Designing an antibody Fv against a Prevotella leucine-rich repeat protein

The target is a leucine-rich repeat domain-containing protein from an uncultured Prevotella species, possibly just one domain of it: MQSKKTNYTIPNSVTTIGSGAFEYCRSLTNINIPNSVTTIGEYAFDGCKSLVNINIPNSVTTIEDGAFYDCENLPSHIKSDIIQRFGEEVFEL

The starting binder has a heavy-chain (HC) and a light-chain (LC) variable domain: VH: QVQLQQSGAELVKPGASVKLSCKASGYDLTSRRMHWVKQRPGQGLEWIGEIYTIPGKANYNQIFEGKATLTVDKSSTTAYLQLSSLTSEDSAVYYCARLLGPDEDDYYWGQGTSVTVSS VL: DIVMTQSPSSLTVTAGEKVTMTCKSSQSLLDVVFGLDYVTWYQQIPGQPPKLLIYWASDRASGVPDRFTGSGSGTDFTLTISSVQAEDLAVYYCQNAFRDSPTFGVGTKLELK

Predicted structure:
Amino acid sequence: MQSKKTNYTIPNSVTTIGSGAFEYCRSLTNINIPNSVTTIGEYAFDGCKSLVNINIPNSVTTIEDGAFYDCENLPSHIKSDIIQRFGEEVFEL
Amino acid sequence: QVQLQQSGAELVKPGASVKLSCKASGYDLTSRRMHWVKQRPGQGLEWIGEIYTIPGKANYNQIFEGKATLTVDKSSTTAYLQLSSLTSEDSAVYYCARLLGPDEDDYYWGQGTSVTVSS
Amino acid sequence: DIVMTQSPSSLTVTAGEKVTMTCKSSQSLLDVVFGLDYVTWYQQIPGQPPKLLIYWASDRASGVPDRFTGSGSGTDFTLTISSVQAEDLAVYYCQNAFRDSPTFGVGTKLELK
């Protein structure tokens, strides 16, 4: 059931999106990351193949390796912005 | 409708090595982890490790470091478990499996490969 | 690693009886983002690979009879079989399905009188 959500808003109490938190959430197209989040863990969005809209708030200072691996539908401008801030390792395994 | 087809039973001598295969069908392994599990006769399930099909990175349960080597052939969608320096303690059924994910379809097991180490 | 402690190690019951077995994790398995616990339960019939019964602590896999119920949250989890049938003779394992290192309980063996 949870893997079928297309939109998700992370609670404002969350400071870390843990390793693999959304791994293989294949239907997710949009996610709202609140300003409380400072860290996005390894493989957090691995296999979010439908993800097209994500805004990484300025509060996020760390995105770990492979966090966006296999996010094949992310627009190129969003990928480029993320790579400029955090390095290409976030898209690599 | 994912299927994991494992190689046939092995009878091997102490000190030898064996390489077991696990071929996936009905699912593309390029973006997924494959896990391996050991089960001795009458005993429980023991996680050996996992391998990412890209870049072929493996992570091991510490007690299997030096014993087990995990590899993958992306072109044939086949994962491999190699066991070295075999002893009677290595006699077990070995499973490839998917053990993690948000959906029921993310949890599936191969049929297992029996390894018997004898003199 | 997260240790999964199962009890009891075995049960001998009469067909039709209710069976309860438990699994404790050494750390909370509750995912604060989804509000769900990363626990799976497997049934293993002798000579067969394990079969998924329950995921997310309480969700039955397709084809699993209603008599199987998973419950619990945080560190304490329970599998209940409301009326044991002859085909339920098996070993039941809980698994930590949290990201880093899946670990298994030692299993609970169900036997019928």

The site is mostly loops. Initially the LC covers the target's Gln2, strand residue Tyr8 and the stretch around Phe22, while the HC reaches from Ser3 across Glu23, Tyr24 and Arg26 to Tyr43, Asp70 and Leu93. Binder residues always carry HC or LC, and unprefixed residues are the target's. Numbering is sequential along each chain and follows no antibody scheme.

Every structure and binding effect here is computed, not measured. Each variant is made from, and compared with, the best design so far, called the baseline.

1. Is HC Ser31Asp, replacing a CDR-H1 serine that hydrogen-bonds to Asp70, a neutral change for binding? No, it is predicted to be detrimental, and the variant has no reliable pose. In this background, putting one carboxylate beside another may turn an attraction into a repulsion.

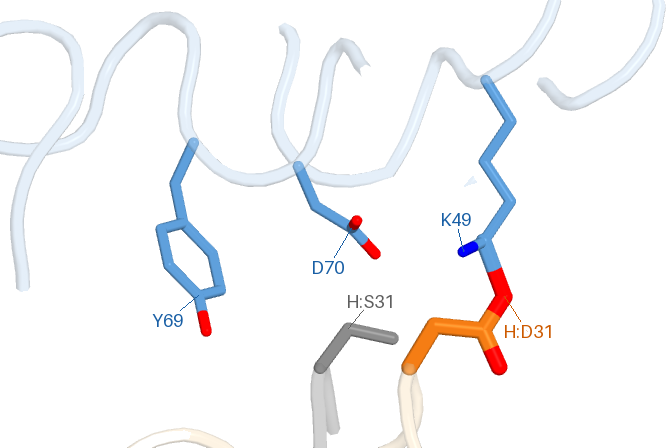
HC Ser31Asp with Lys49, Tyr69 and Asp70; in close-ups the old side chain is gray, the new one orange and target residues blue. Only one of the repeated predictions is pictured each time, with dashes for its possible hydrogen bonds; the discussion ignores those that don't recur across predictions.

2. HC Arg32 in CDR-H1 rests on Tyr24, close to the like-charged Arg26. Does binding go up, down or stay flat after HC Arg32Tyr? Down, by prediction, with the binder's placement uncertain. Removing the like charge is not enough, so arginine's reach or charge may be useful here.

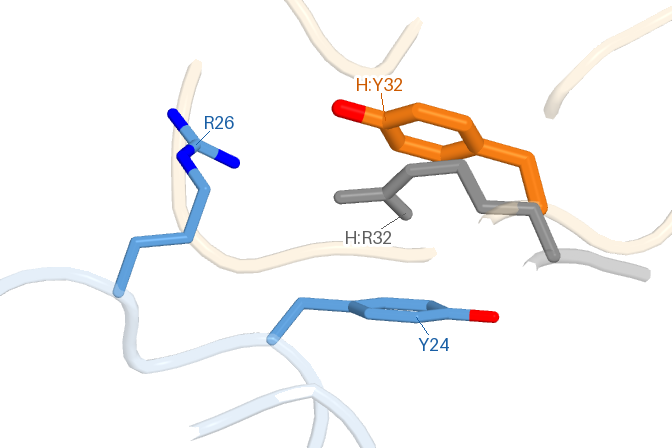
HC Arg32Tyr with Tyr24 and Arg26.

3. What is the verdict on HC Gly101Gln, at a CDR-H3 glycine that only grazes Tyr24? Unfavorable: weaker predicted binding and no dependable pose. The loop may need glycine's backbone freedom, or lack room for a side chain.

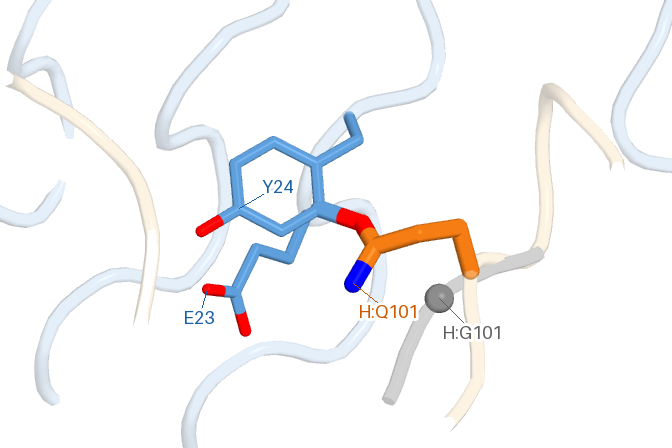
HC Gly101Gln with Glu23 and Tyr24.

4. HC Arg33Lys/Gly101Asp changes that glycine and the CDR-H1 arginine salt-bridged to Glu23. Which binds more tightly, variant or baseline? The baseline is predicted to, and the variant finds no convincing placement. Lysine keeps the charge but lacks arginine's forked hydrogen-bonding tip, though losing the glycine could equally be responsible.

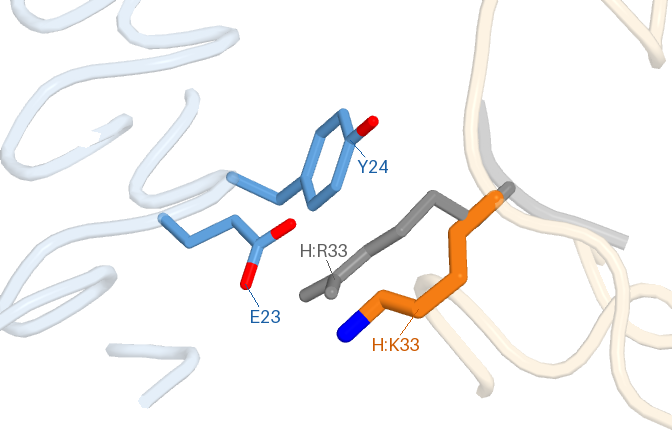
HC Arg33Lys with Glu23 and Tyr24.

5. What would you expect from HC Ser31Asp/Tyr52His/Pro55Ala, where the old residues touch Asp70, Tyr43 and Leu93, respectively? Probably nothing: predicted binding is about the same, so the baseline stays. HC Asp31 leaves Asp70 and brushes Tyr24. In CDR-H2, HC His52 packs against Tyr43 and Leu93, and HC Ala55 against Leu93. The HC Pro102 backbone gains a hydrogen bond to Ser3, and LC Trp56 meets Met1. The accompanying substitutions apparently help accommodate the aspartate.

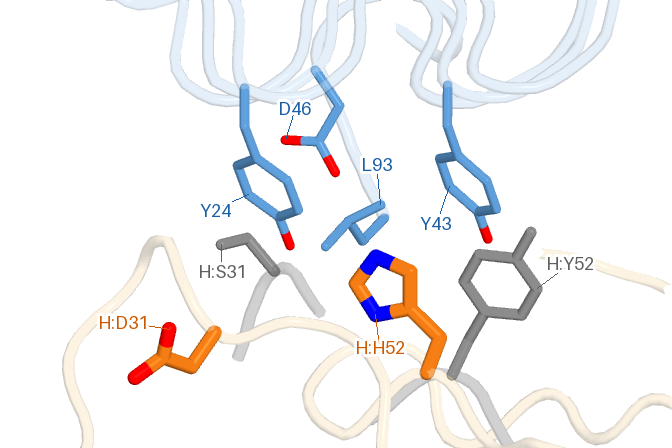
HC Ser31Asp/Tyr52His with Tyr24, Tyr43, Asp46 and Leu93, the old binder laid onto the new pose.

6. Is HC Tyr27Leu/Pro55Leu neutral, given that the CDR-H1 tyrosine has no steady target contact and the proline sits on Leu93? Yes, about neutral in the prediction, and it is not kept. HC Leu27 stays out of contact, HC Leu55 touches both Tyr43 and Leu93, and HC Tyr52 gains a hydrogen bond to Asp46. This patch seems to accept a larger nonpolar group without clearly rewarding it.

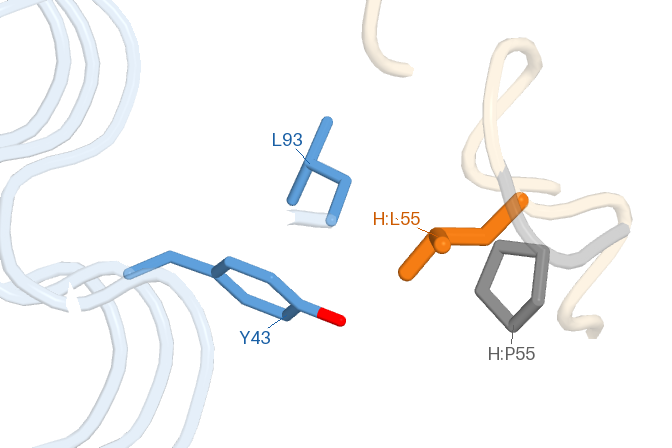
HC Pro55Leu with Tyr43 and Leu93, the old binder laid onto the new pose.

7. HC Asp103 in CDR-H3 hydrogen-bonds to Ser3 and forms a salt bridge with Arg26. Up, down or flat after HC Asp103Arg? Predicted binding goes down, and the pose is unresolved. A long cation probably suits the neighborhood of Lys4 and Arg26 poorly.

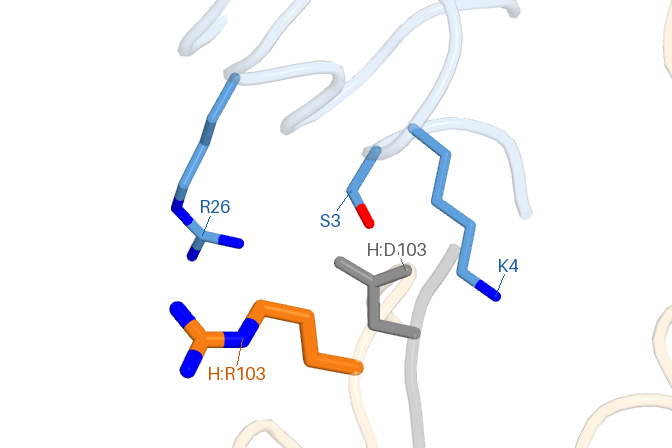
HC Asp103Arg with Ser3, Lys4 and Arg26.

8. What is the verdict on HC Arg32Trp, which puts an indole where arginine lies against Tyr24? Unfavorable: computed binding weakens, with no trustworthy pose. As with tyrosine, an aromatic ring seems a poor stand-in for a flexible, charged side chain.

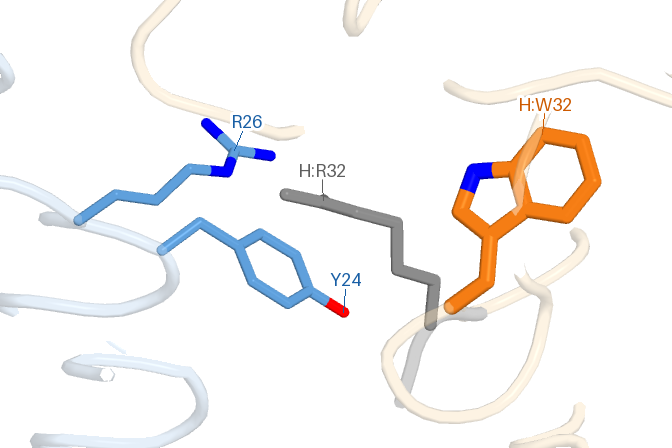
HC Arg32Trp with Tyr24 and Arg26.

9. LC Leu36Gln/Phe98Gln replaces a CDR-L1 leucine touching Gln2 and a CDR-L3 phenylalanine with no steady contact. Which binds more tightly, variant or baseline? The variant is predicted to, and it becomes the baseline. LC Gln36 still lies against Gln2, LC Gln98 stays clear of the target, and LC Val33 stops packing on Tyr8. An amide may suit the polar Gln2 better than leucine does, but neither substitution is tested alone.

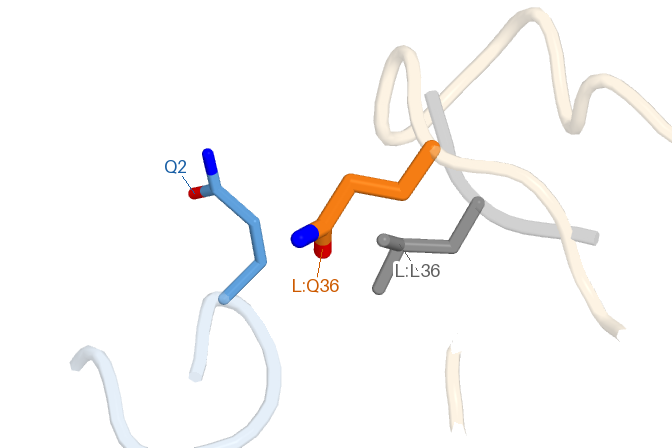
LC Leu36Gln with Gln2.

10. What should HC Pro55Asp/Lys57Leu do, changing the proline on Leu93 and a CDR-H2 lysine that skims Glu42 and Tyr43? Probably weaken binding greatly, and no clear pose emerges. Placing an acid against leucine and removing a positive charge near glutamate are both plausible costs.

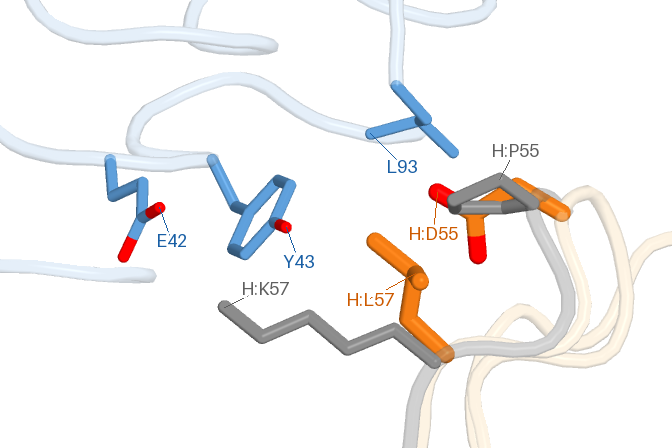
HC Pro55Asp/Lys57Leu with Glu42, Tyr43 and Leu93, the variant laid onto the earlier design's pose.

11. Is HC Arg32Trp/Lys57Ala neutral, with the arginine near Arg26 and the lysine just reaching Glu42 and Tyr43? No, it is predicted to be highly detrimental, leaving the placement in doubt. Two positive charges vanish from a surface facing several acids, which may matter. The tryptophan already fares poorly alone, so the alanine's share is unclear.

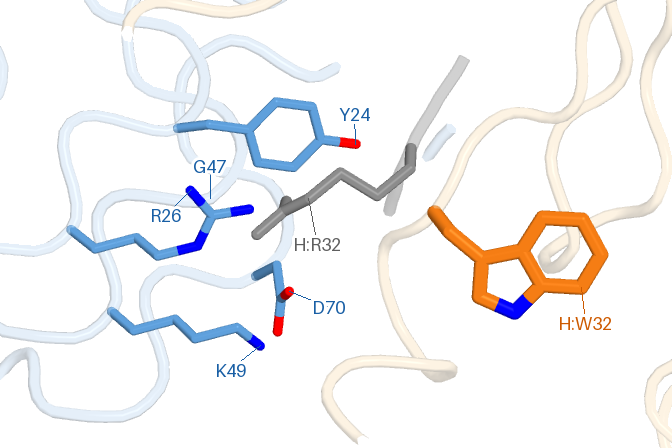
HC Arg32Trp with Tyr24, Arg26, Gly47, Lys49 and Asp70.

12. HC Asp103 hydrogen-bonds to Ser3, and LC Phe34 in CDR-L1 packs against Gln2 and Phe22. Up, down or flat after HC Asp103Lys/LC Phe34Tyr? Far down in the prediction, without a settled pose. The charge reversal echoes variant 7, and the added hydroxyl may also be awkward beside Phe22.

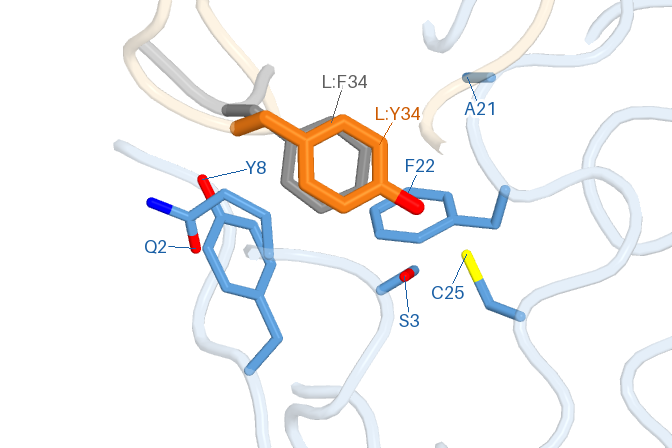
LC Phe34Tyr with Gln2, Ser3, Tyr8, Ala21, Phe22 and Cys25.

13. HC Arg33 pairs with Glu23 and makes a backbone hydrogen bond with Tyr24, while HC Asp103 bonds to Ser3. What is the verdict on HC Arg33Asn/Asp103Glu? Very unfavorable: much weaker predicted binding and no credible pose. Asparagine cannot form the salt bridge, and glutamate may be too long for the Ser3 bond, but the effects cannot be separated.

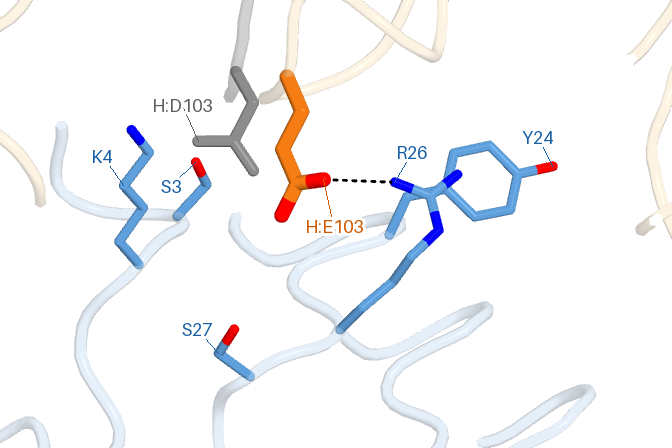
HC Asp103Glu with Ser3, Lys4, Tyr24, Arg26 and Ser27.

14. HC Ser31 touches Tyr69 and bonds to Asp70, HC Tyr52 packs against Tyr43, and LC Val32 in CDR-L1 grazes Pro11 and Val14. Which binds more tightly, HC Ser31Asp/Tyr52His/LC Val32Leu or the baseline? The variant, by prediction, and all three substitutions carry forward. HC Asp31 again brushes Tyr24 instead of Asp70, the other two keep their partners, and HC Pro102 loses Tyr24. These contacts do not explain the gain, but they show that the aspartate's effect depends on context.

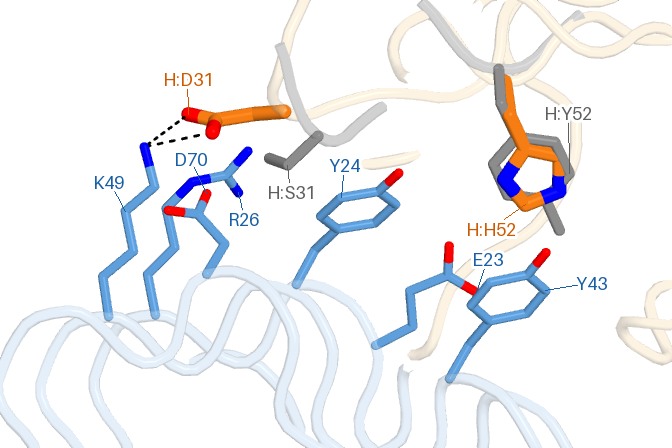
HC Ser31Asp/Tyr52His with Glu23, Tyr24, Arg26, Tyr43, Lys49 and Asp70, the old binder laid onto the new pose.

15. HC Asp105 in CDR-H3 has no steady contact, while LC Val33 in CDR-L1 makes a backbone hydrogen bond with Tyr8 and packs against Val14 and Phe22. What would you expect from HC Asp105Glu/LC Val33Leu? Probably weaker binding. Yet LC Leu33 keeps those contacts and adds Ile10 and Ala21, and HC Glu105 just reaches Arg26. HC Pro102 gains Ser3 and Tyr24, and HC Asp103 pairs with Arg26, although LC Trp56 loses Gln2. The richer contacts leave the decline unexplained; crowding by leucine is one possibility.

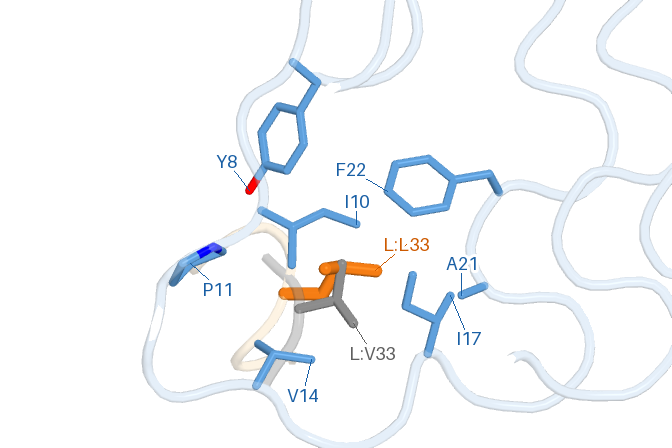
LC Val33Leu with Tyr8, Ile10, Pro11, Val14, Ile17, Ala21 and Phe22.

16. Is HC Arg32Leu/LC Val33Met/Gln36Gly neutral, when the arginine grazes Tyr24, the valine sits among Tyr8, Val14 and Phe22, and the glutamine now hydrogen-bonds to Gln2? No, it is predicted to be severely detrimental, and the pose is uncertain. The lost charge, the longer nonpolar side chain and the missing amide could each contribute.

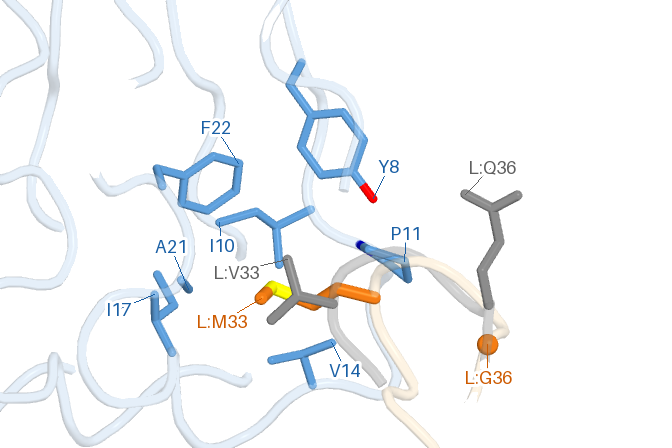
LC Val33Met/Gln36Gly with Tyr8, Ile10, Pro11, Val14, Ile17, Ala21 and Phe22.

17. Up, down or flat after LC Gly35Gln/Asp59Thr, at CDR-L1 and CDR-L2 positions with no steady target contact? Up, as computed, making this the baseline. LC Gln35 packs against Pro11 and LC Trp56 reaches Met1, while LC Thr59 stays out of contact and LC Gln36 loses its bond to Gln2. Extending the interface to Pro11 may help, though the credit belongs to the pair.

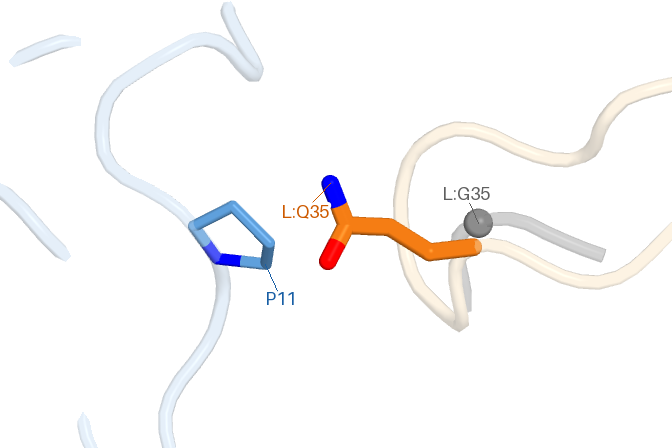
LC Gly35Gln with Pro11.

18. What is the verdict on HC Pro55Ala, at the proline resting on Leu93? Favorable: stronger predicted binding, and it is kept. HC Ala55 retains Leu93, and HC His52 gains a hydrogen bond to Asp46. Removing the ring may let CDR-H2 settle while keeping a nonpolar contact, a benefit not evident in the combination of variant 5.

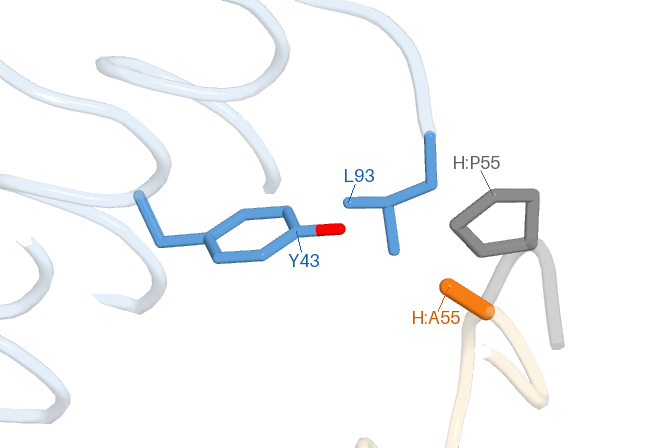
HC Pro55Ala with Tyr43 and Leu93.

Variant 18 is the best overall, with a confidently modelled interface and far better predicted binding than the start. It carries HC Ser31Asp/Tyr52His/Pro55Ala and LC Val32Leu/Gly35Gln/Leu36Gln/Asp59Thr/Phe98Gln: VH: QVQLQQSGAELVKPGASVKLSCKASGYDLTDRRMHWVKQRPGQGLEWIGEIHTIAGKANYNQIFEGKATLTVDKSSTTAYLQLSSLTSEDSAVYYCARLLGPDEDDYYWGQGTSVTVSS VL: DIVMTQSPSSLTVTAGEKVTMTCKSSQSLLDLVFQQDYVTWYQQIPGQPPKLLIYWASTRASGVPDRFTGSGSGTDFTLTISSVQAEDLAVYYCQNAQRDSPTFGVGTKLELK

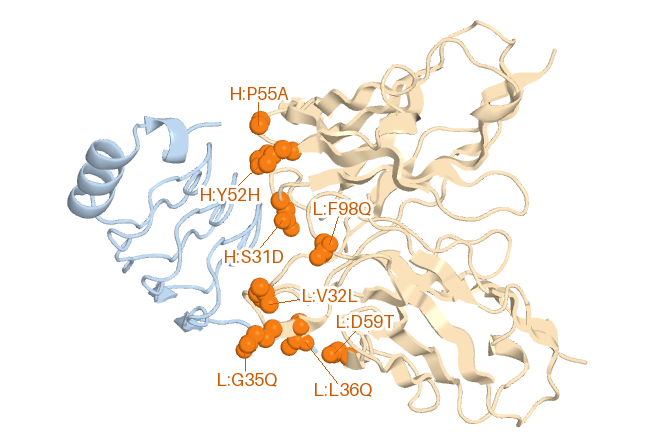
The whole final complex, with the target pale blue, the binder pale orange and side chains that differ from the start as orange spheres.

So what does this target want? The predictions favor positive side chains facing its acids. In the final model, HC Arg32 pairs with Asp46 and Asp70, HC Arg33 and LC Arg99 with Glu23, and HC Lys57 with Glu42. Near Lys4 and Cys25 they favor the short acid HC Asp103, beside HC Pro102 on Ala21, Phe22 and Cys25, and glycine at HC 101.

They also favor modest nonpolar packing: LC Val33 and LC Phe34 around Phe22, with the valine's backbone bond to Tyr8, and HC Ile54 and HC Ala55 on Leu93. HC His52 combines a ring against Tyr43 with a bond to Asp46, while LC Gln35 and LC Trp56 cover Pro11 and Gln2.

The predictions argue against aromatic rings at HC 32, a positive charge at HC 103 and glutamine at HC 101. With less certainty, since these changes come only in combinations, they discourage replacing HC Arg33 or HC Lys57, enlarging LC Val33, adding a hydroxyl to LC Phe34 or putting an acid at HC 55.